Scientist: A tryptophan stands out at this site, on a loop next to a helical leucine. The target is a lysozyme from an unclassified Acidiphilium: MSETTTDPALALACGLARQFEGCVLHPYQDPGGIWTIGYGATWLLDGSEVTADTPAITQADADVLLSKQMADFLRDVDGLVTVPLNPNQAAALTDFAFNLGAGALAQSTLLRLLNAGDYAGAAGQFPLWVHQGDQVLPGLVRRRRAERYLFEKPWHDTDPA

Our first reference is this 63-residue minibinder: SRRELYRLAGEVYLKAVESDDPEEAFRYGKRVVSEYRKRSGPENARRLLYYVIKGFRYKFGLR

Backbone model:
Amino acid sequence: MSETTTDPALALACGLARQFEGCVLHPYQDPGGIWTIGYGATWLLDGSEVTADTPAITQADADVLLSKQMADFLRDVDGLVTVPLNPNQAAALTDFAFNLGAGALAQSTLLRLLNAGDYAGAAGQFPLWVHQGDQVLPGLVRRRRAERYLFEKPWHDTDPA
Amino acid sequence: SRRELYRLAGEVYLKAVESDDPEEAFRYGKRVVSEYRKRSGPENARRLLYYVIKGFRYKFGLR
């Protein structure tokens, strides 16, 4: 798949992340004590780690950081998936990897089914990724539902991102 | 290589899934990242660390 198909996928993935991620413009620690900023970032555009001393950023900075990070995840999706994807599918998978980590996608039944050409089976896997320990989290249910809807949505060459 | 990155991320994810001790799981992930840094450089190590953090956040209830 050429680089020209990644622009709509990137925009769509960022849209999903903005819908489901909080954005905080100053450093804060997540519940695990990890310094975080923007849409869940742990590093800045210059490659440095977020710390207690990290200066506040603007919304524009947070958006650029999100876009750069999402582009990395889209590249991960391209590296892991061996079958054709339309931009909707690529974006859904990219948000999935962004939320859960590329390691989770790499180990998933979702990816195995997809790479075997079973797109419908892969779509059916999104709803399973809703647990924190033994508890189903409504926010994860909503996010997986949005990802699945996008994954199953037909793409037309003239569709806007 | 990118395949090694994904393999290592998967291994750390599986360790986190199998662990009931968040501190131990994170220490394991950091060791993997440290060794990877030696072979693949700081940029690739940063990416692996972020994947470790994402999996950790998911597994241990960090939203």

Colleague: The structures and effects we discuss come from prediction, and real binding may differ. That tryptophan is the target's Trp129. The binder meets the site mainly through its first and third helices.

Scientist: Swaps are in the binder, and the partners I name are the target's. In the third helix, Leu49 has no steady partner, while Tyr50 lies against Trp43, Gln69 and Phe73 and hydrogen-bonds to Gly40's backbone. How does predicted affinity change with Leu49Phe/Tyr50Arg?

Colleague: Predicted affinity holds about steady, so the reference stays. Phe49 grazes Trp43, while Arg50 keeps the Phe73 contact and forms a salt bridge with Asp72. That may offset losing the tyrosine ring.

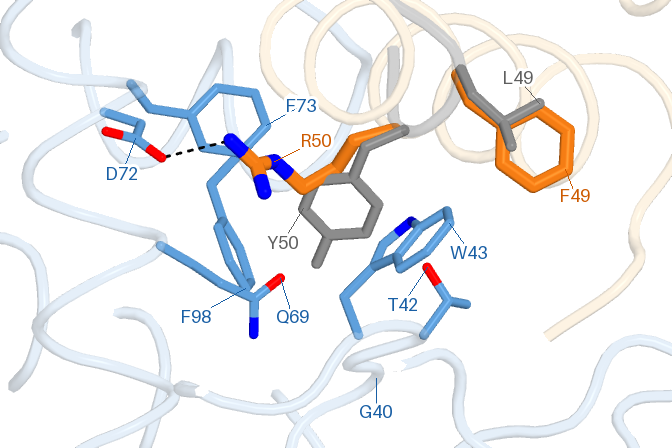
Leu49Phe/Tyr50Arg near target Trp43, Asp72 and Phe73, with old side chains gray, new ones orange and target residues blue. These views use one predicted model apiece and draw its polar contacts as dashes; the discussion ignores those that don't recur across predictions.

Scientist: Further along, Ile53 touches Ile34 and Thr42. Lys54 lies against Phe98 and Gly101, hydrogen-bonding to Phe98's backbone. Is Ile53Leu/Lys54His expected to increase affinity?

Colleague: No, a decrease is expected, and there is no reliable pose to inspect. Histidine may lack lysine's reach and charge, but either swap could be responsible.

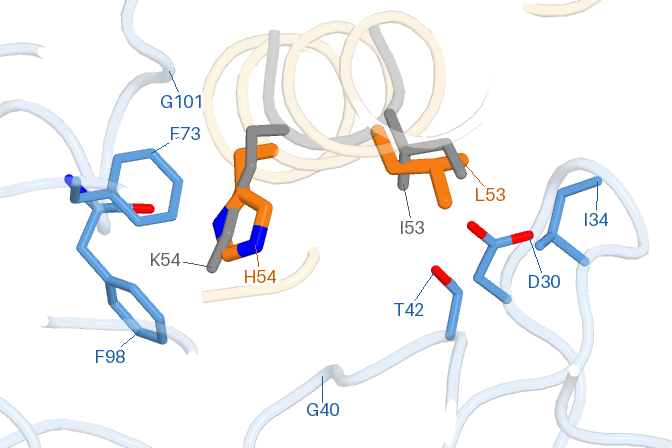
Ile53Leu/Lys54His with target Ile34, Thr42, Phe98 and Gly101.

Scientist: Which way would Tyr50Gln move binding, replacing the ring beside Trp43 and Phe73?

Colleague: It is predicted to stay about where it is. Gln50 touches Phe73 and hydrogen-bonds to Gln69, and the binder's Lys54 now reaches Phe73 too. The ring seems dispensable.

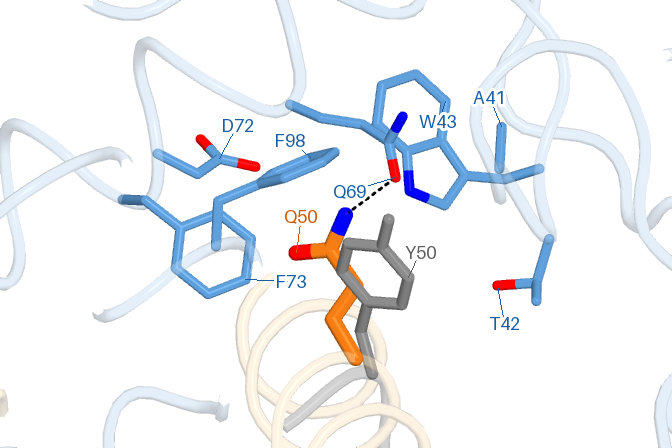
Tyr50Gln with target Trp43, Gln69 and Phe73.

Scientist: Early in that helix, Arg46 rests on Trp43. Arg47 forms a salt bridge with Asp72 but sits near the like-charged Arg75. Is Arg46Tyr/Arg47Lys likely to strengthen binding?

Colleague: No, it is predicted to weaken it. The placement becomes uncertain, so contacts can't explain the loss or separate the swaps.

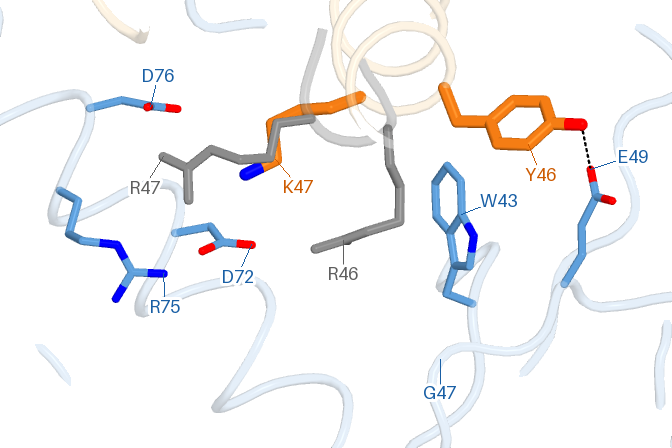
Arg46Tyr/Arg47Lys with target Trp43, Asp72 and Arg75.

Scientist: Take Tyr50 by Phe73 again, with Ile53 by Ile34 and Thr42. Up, down or flat after Tyr50His/Ile53Leu?

Colleague: Flat, in the prediction. His50 retains only Phe73, and Leu53 only Ile34. Since leucine is tolerated here, His54 becomes the likelier cause of the Ile53Leu/Lys54His loss.

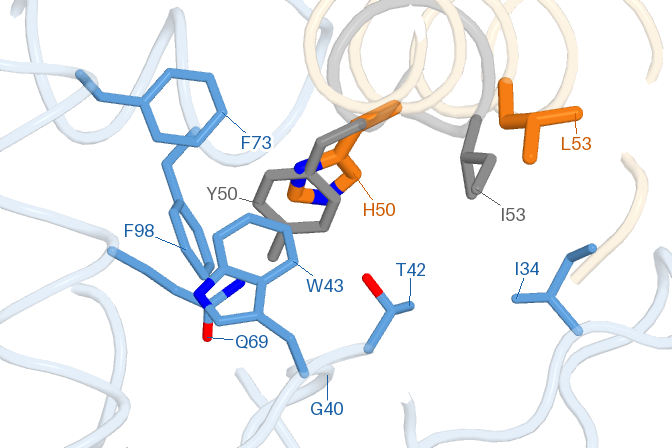
Tyr50His/Ile53Leu with target Ile34, Thr42 and Phe73.

Scientist: In the first helix, Tyr6 covers Asp76, Gly79 and Leu80, hydrogen-bonding to Asp76's side chain and backbone. Is Tyr6Trp predicted to be the better binder?

Colleague: No, it is predicted comparable. Trp6 covers the same patch and keeps the side-chain hydrogen bond, though not the backbone one. Extra bulk apparently adds little.

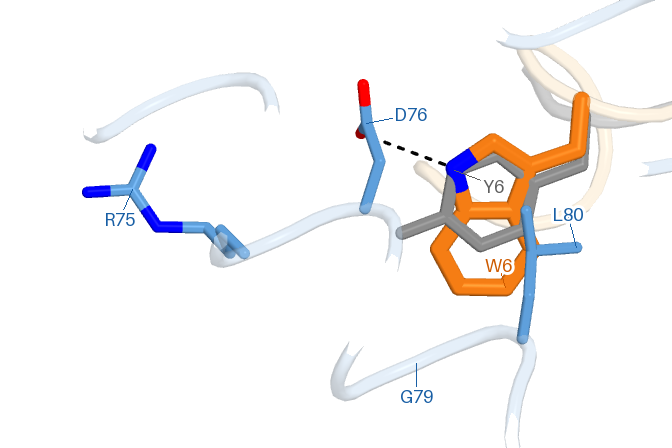
Tyr6Trp with target Asp76, Gly79 and Leu80.

Scientist: Lys54 sits against Phe98, and the terminal Arg63 just brushes Gln132. What happens to predicted affinity with Lys54Glu/Arg63Lys?

Colleague: Predicted affinity falls sharply, with no dependable pose. The charge reversal is the natural suspect, since glutamate can't donate a hydrogen bond to a backbone carbonyl, but both residues changed.

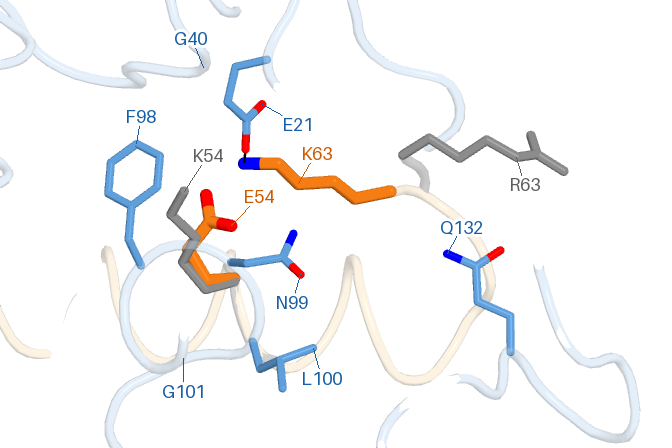
Lys54Glu/Arg63Lys with target Phe98, Gly101 and Gln132.

Scientist: Tyr13, in the first helix, packs against Gly103, Ala104, Gln107 and Trp129. Is Tyr13Met expected to raise affinity?

Colleague: No, a drop is expected, and the binder's position is unclear. A broad, rigid ring probably covers that surface better than a flexible methionine.

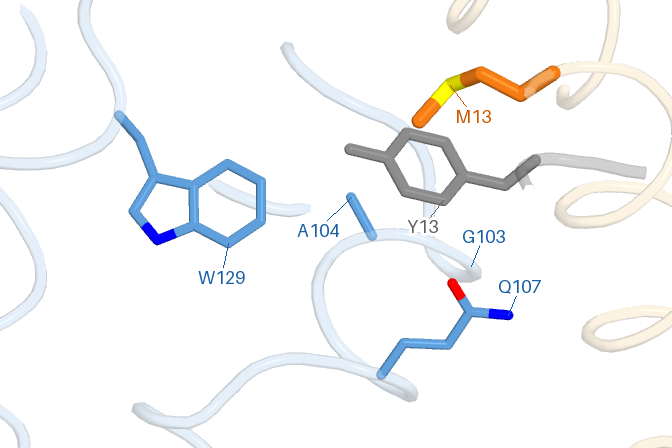
Tyr13Met with target Gly103, Ala104, Gln107 and Trp129.

Scientist: In what direction would Lys54Glu alone move binding, at that spot by Phe98 and Gly101?

Colleague: Downward, by prediction, again without a trustworthy pose. Together with the histidine result, this suggests a need for a long, positive side chain. The fall is smaller than with Arg63Lys included, so that swap may have contributed.

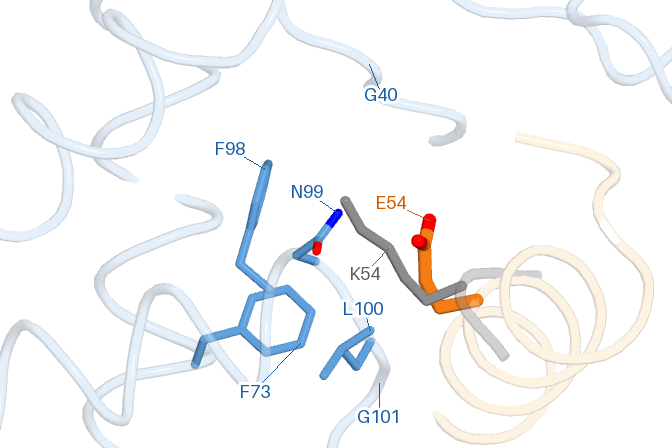
Lys54Glu with target Phe98, Leu100 and Gly101.

Scientist: Arg46 leans on Trp43, and Leu62, in the tail, on Pro31. Is Arg46Met/Leu62Ile likely to tighten binding?

Colleague: No, it is predicted to be about neutral. Both contacts survive and Met46 adds Gly47, while the binder's Tyr50 loses its bond to Gly40. Nonpolar contact seems sufficient at both positions.

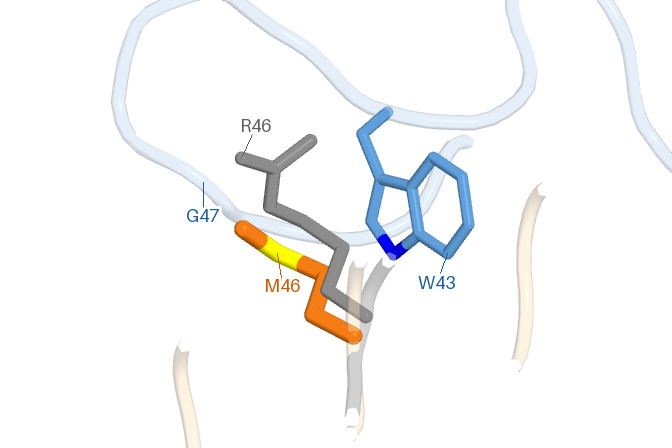
Arg46Met beside target Trp43 and Gly47.

Scientist: Back to Tyr6, which bonds to Asp76 and covers Gly79 and Leu80. Up, down or flat after Tyr6Leu?

Colleague: Up, in the prediction, and this becomes the reference. Leu6 touches Asp76 and Leu80 without hydrogen bonds. Elsewhere, the binder's Lys54 reaches Phe73, and its Arg2 and Tyr58 bond to the backbones of Asp72 and Val130. Perhaps a side chain smaller than tyrosine or tryptophan lets the binder settle better.

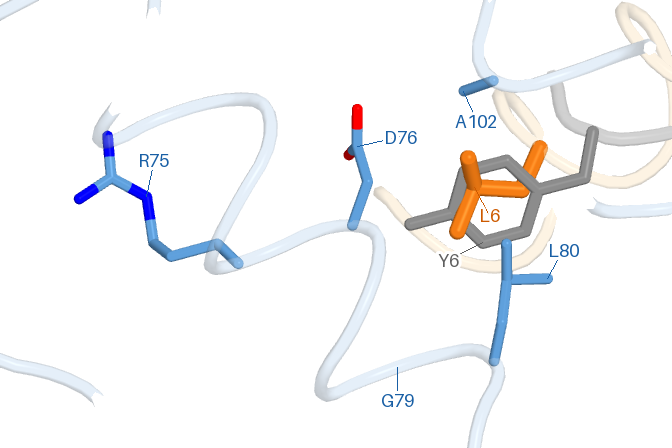
Tyr6Leu with target Asp76, Gly79 and Leu80.

Scientist: In this reference, Arg47 only skims Asp72. Is Arg47Leu predicted to bind better?

Colleague: No, it is predicted worse. Leu47 grazes Trp43 and Asp72, while the binder's Tyr50 and Tyr58 lose hydrogen bonds to Gln69 and Val130. Positive charge may help near these aspartates even without close contact, though Arg46Tyr/Arg47Lys kept it and still lost ground.

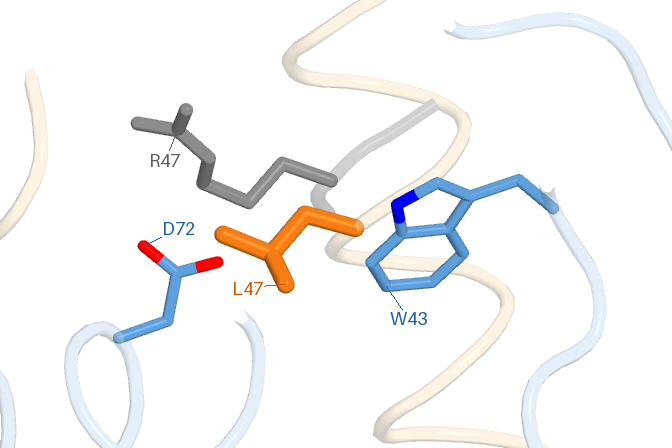
Arg47Leu with target Trp43 and Asp72.

Scientist: Tyr50 now touches Thr42, Trp43 and Phe73 and bonds to Gln69. Tyr51 lies against Phe73, Asp76 and Ala102, hydrogen-bonding to Asp76. How does predicted affinity respond to Tyr50Gln/Tyr51Ser?

Colleague: Predicted affinity rises greatly, making this the reference. Gln50 keeps Phe73, while Ser51 touches Gly101 and hydrogen-bonds to Ala102's backbone. The binder's Arg47 gains a salt bridge with Asp76. Less bulk may let the helix sit closer. Tyr50Gln was neutral earlier, which points toward the serine, but Tyr51Ser never appears alone.

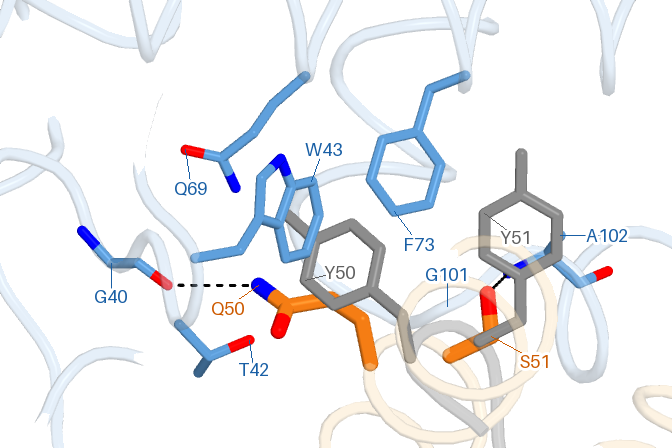
Tyr50Gln/Tyr51Ser with target Phe73, Gly101 and Ala102.

Scientist: Gly55 makes a backbone hydrogen bond with Leu100. Tyr58 packs against Leu100, Trp129 and His131 and bonds to the backbones of Val130 and Gly133. Is Gly55Thr/Tyr58Phe expected to increase affinity?

Colleague: Yes, an increase is expected, and the pair joins the reference. Thr55 hydrogen-bonds to Leu100's backbone. Phe58 nestles among Leu100, Trp129 and Leu140, its backbone bonding to Gln132. The binder's Arg57 gains bonds to Thr36 and Gly40, while Lys54 loses its bond to Phe98, so that bond seems optional. Dropping the hydroxyl may suit this greasy pocket, but either swap could supply the gain.

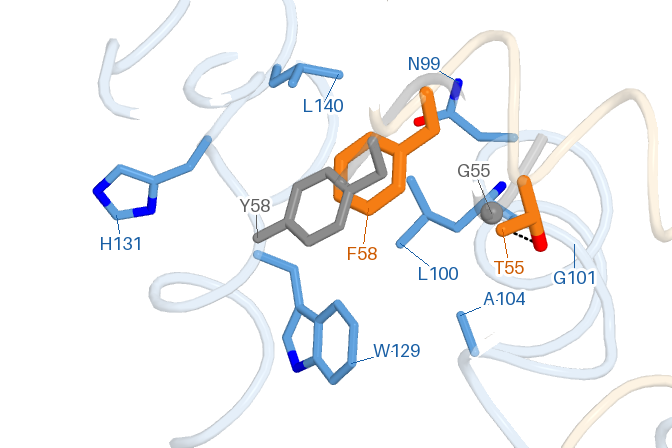
Gly55Thr/Tyr58Phe with target Leu100, Trp129 and Leu140.

Scientist: Leu14, in the first helix, touches Gln107. Which way would Leu14Glu shift binding?

Colleague: It is predicted to stay put, so the reference stands. Glu14 still touches Gln107, suggesting that this contact needn't be hydrophobic.

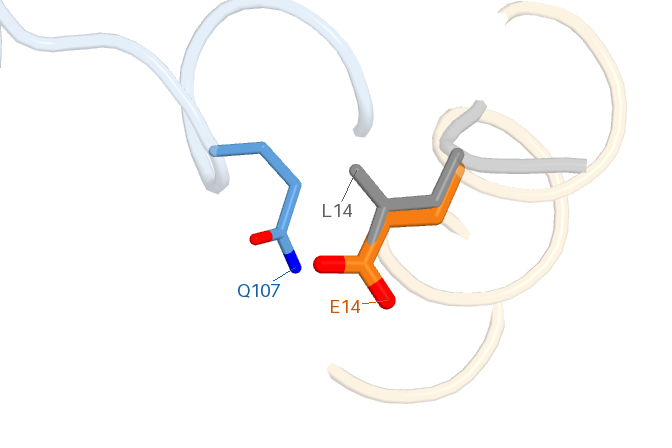
Leu14Glu beside target Gln107.

Scientist: Arg3 has no lasting partner, and Leu14 still lies by Gln107. Is Arg3Gln/Leu14Glu likely to strengthen binding?

Colleague: No, it is predicted to be roughly neutral. Gln3 finds no steady partner either, which probably explains its indifference, and Glu14 keeps Gln107.

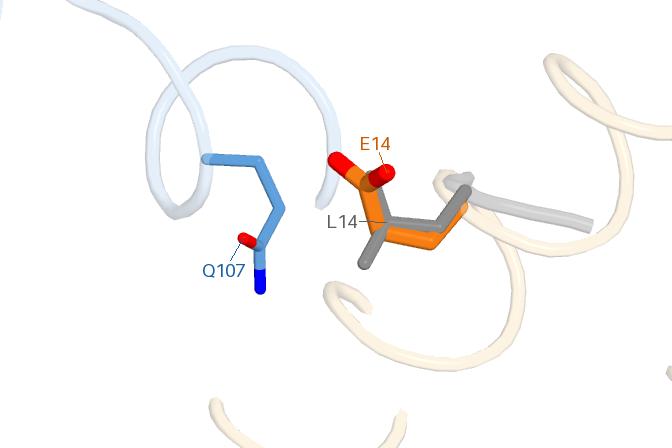
Leu14Glu, from the Arg3Gln/Leu14Glu design, beside target Gln107.

Scientist: Which design is best overall?

Colleague: The one carrying Tyr6Leu/Tyr50Gln/Tyr51Ser/Gly55Thr/Tyr58Phe, predicted to bind far better than the start, with a confidently modelled interface: SRRELLRLAGEVYLKAVESDDPEEAFRYGKRVVSEYRKRSGPENARRLLQSVIKTFRFKFGLR

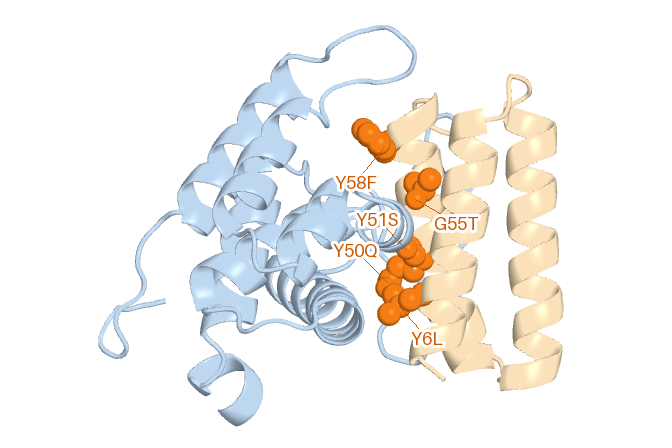
The final complex, with the target pale blue, the binder pale orange and side chains that differ from the start as orange spheres.

Scientist: So what does this target want from a binder?

Colleague: The predictions favor aromatic rings around the target's Trp129, supplied by the binder's Tyr13 and Phe58. They favor leucine over larger rings at binder position 6, against Asp76 and Leu80. Small polar residues at 51 and 55 can bond to the backbone of the target's Leu100 to Ala102 stretch, though each arrived with another swap.

They also favor keeping the binder's Lys54 against Phe73 and Phe98, and its Arg47 near Asp72. Its Arg57 pairs with Asp30 but was never varied. Binder positions 3, 14, 49, 50, 53 and 62 look tolerant of the swaps tried, and 46 accepts methionine. The predictions argue against methionine at 13, leucine at 47, and glutamate or probably histidine at 54.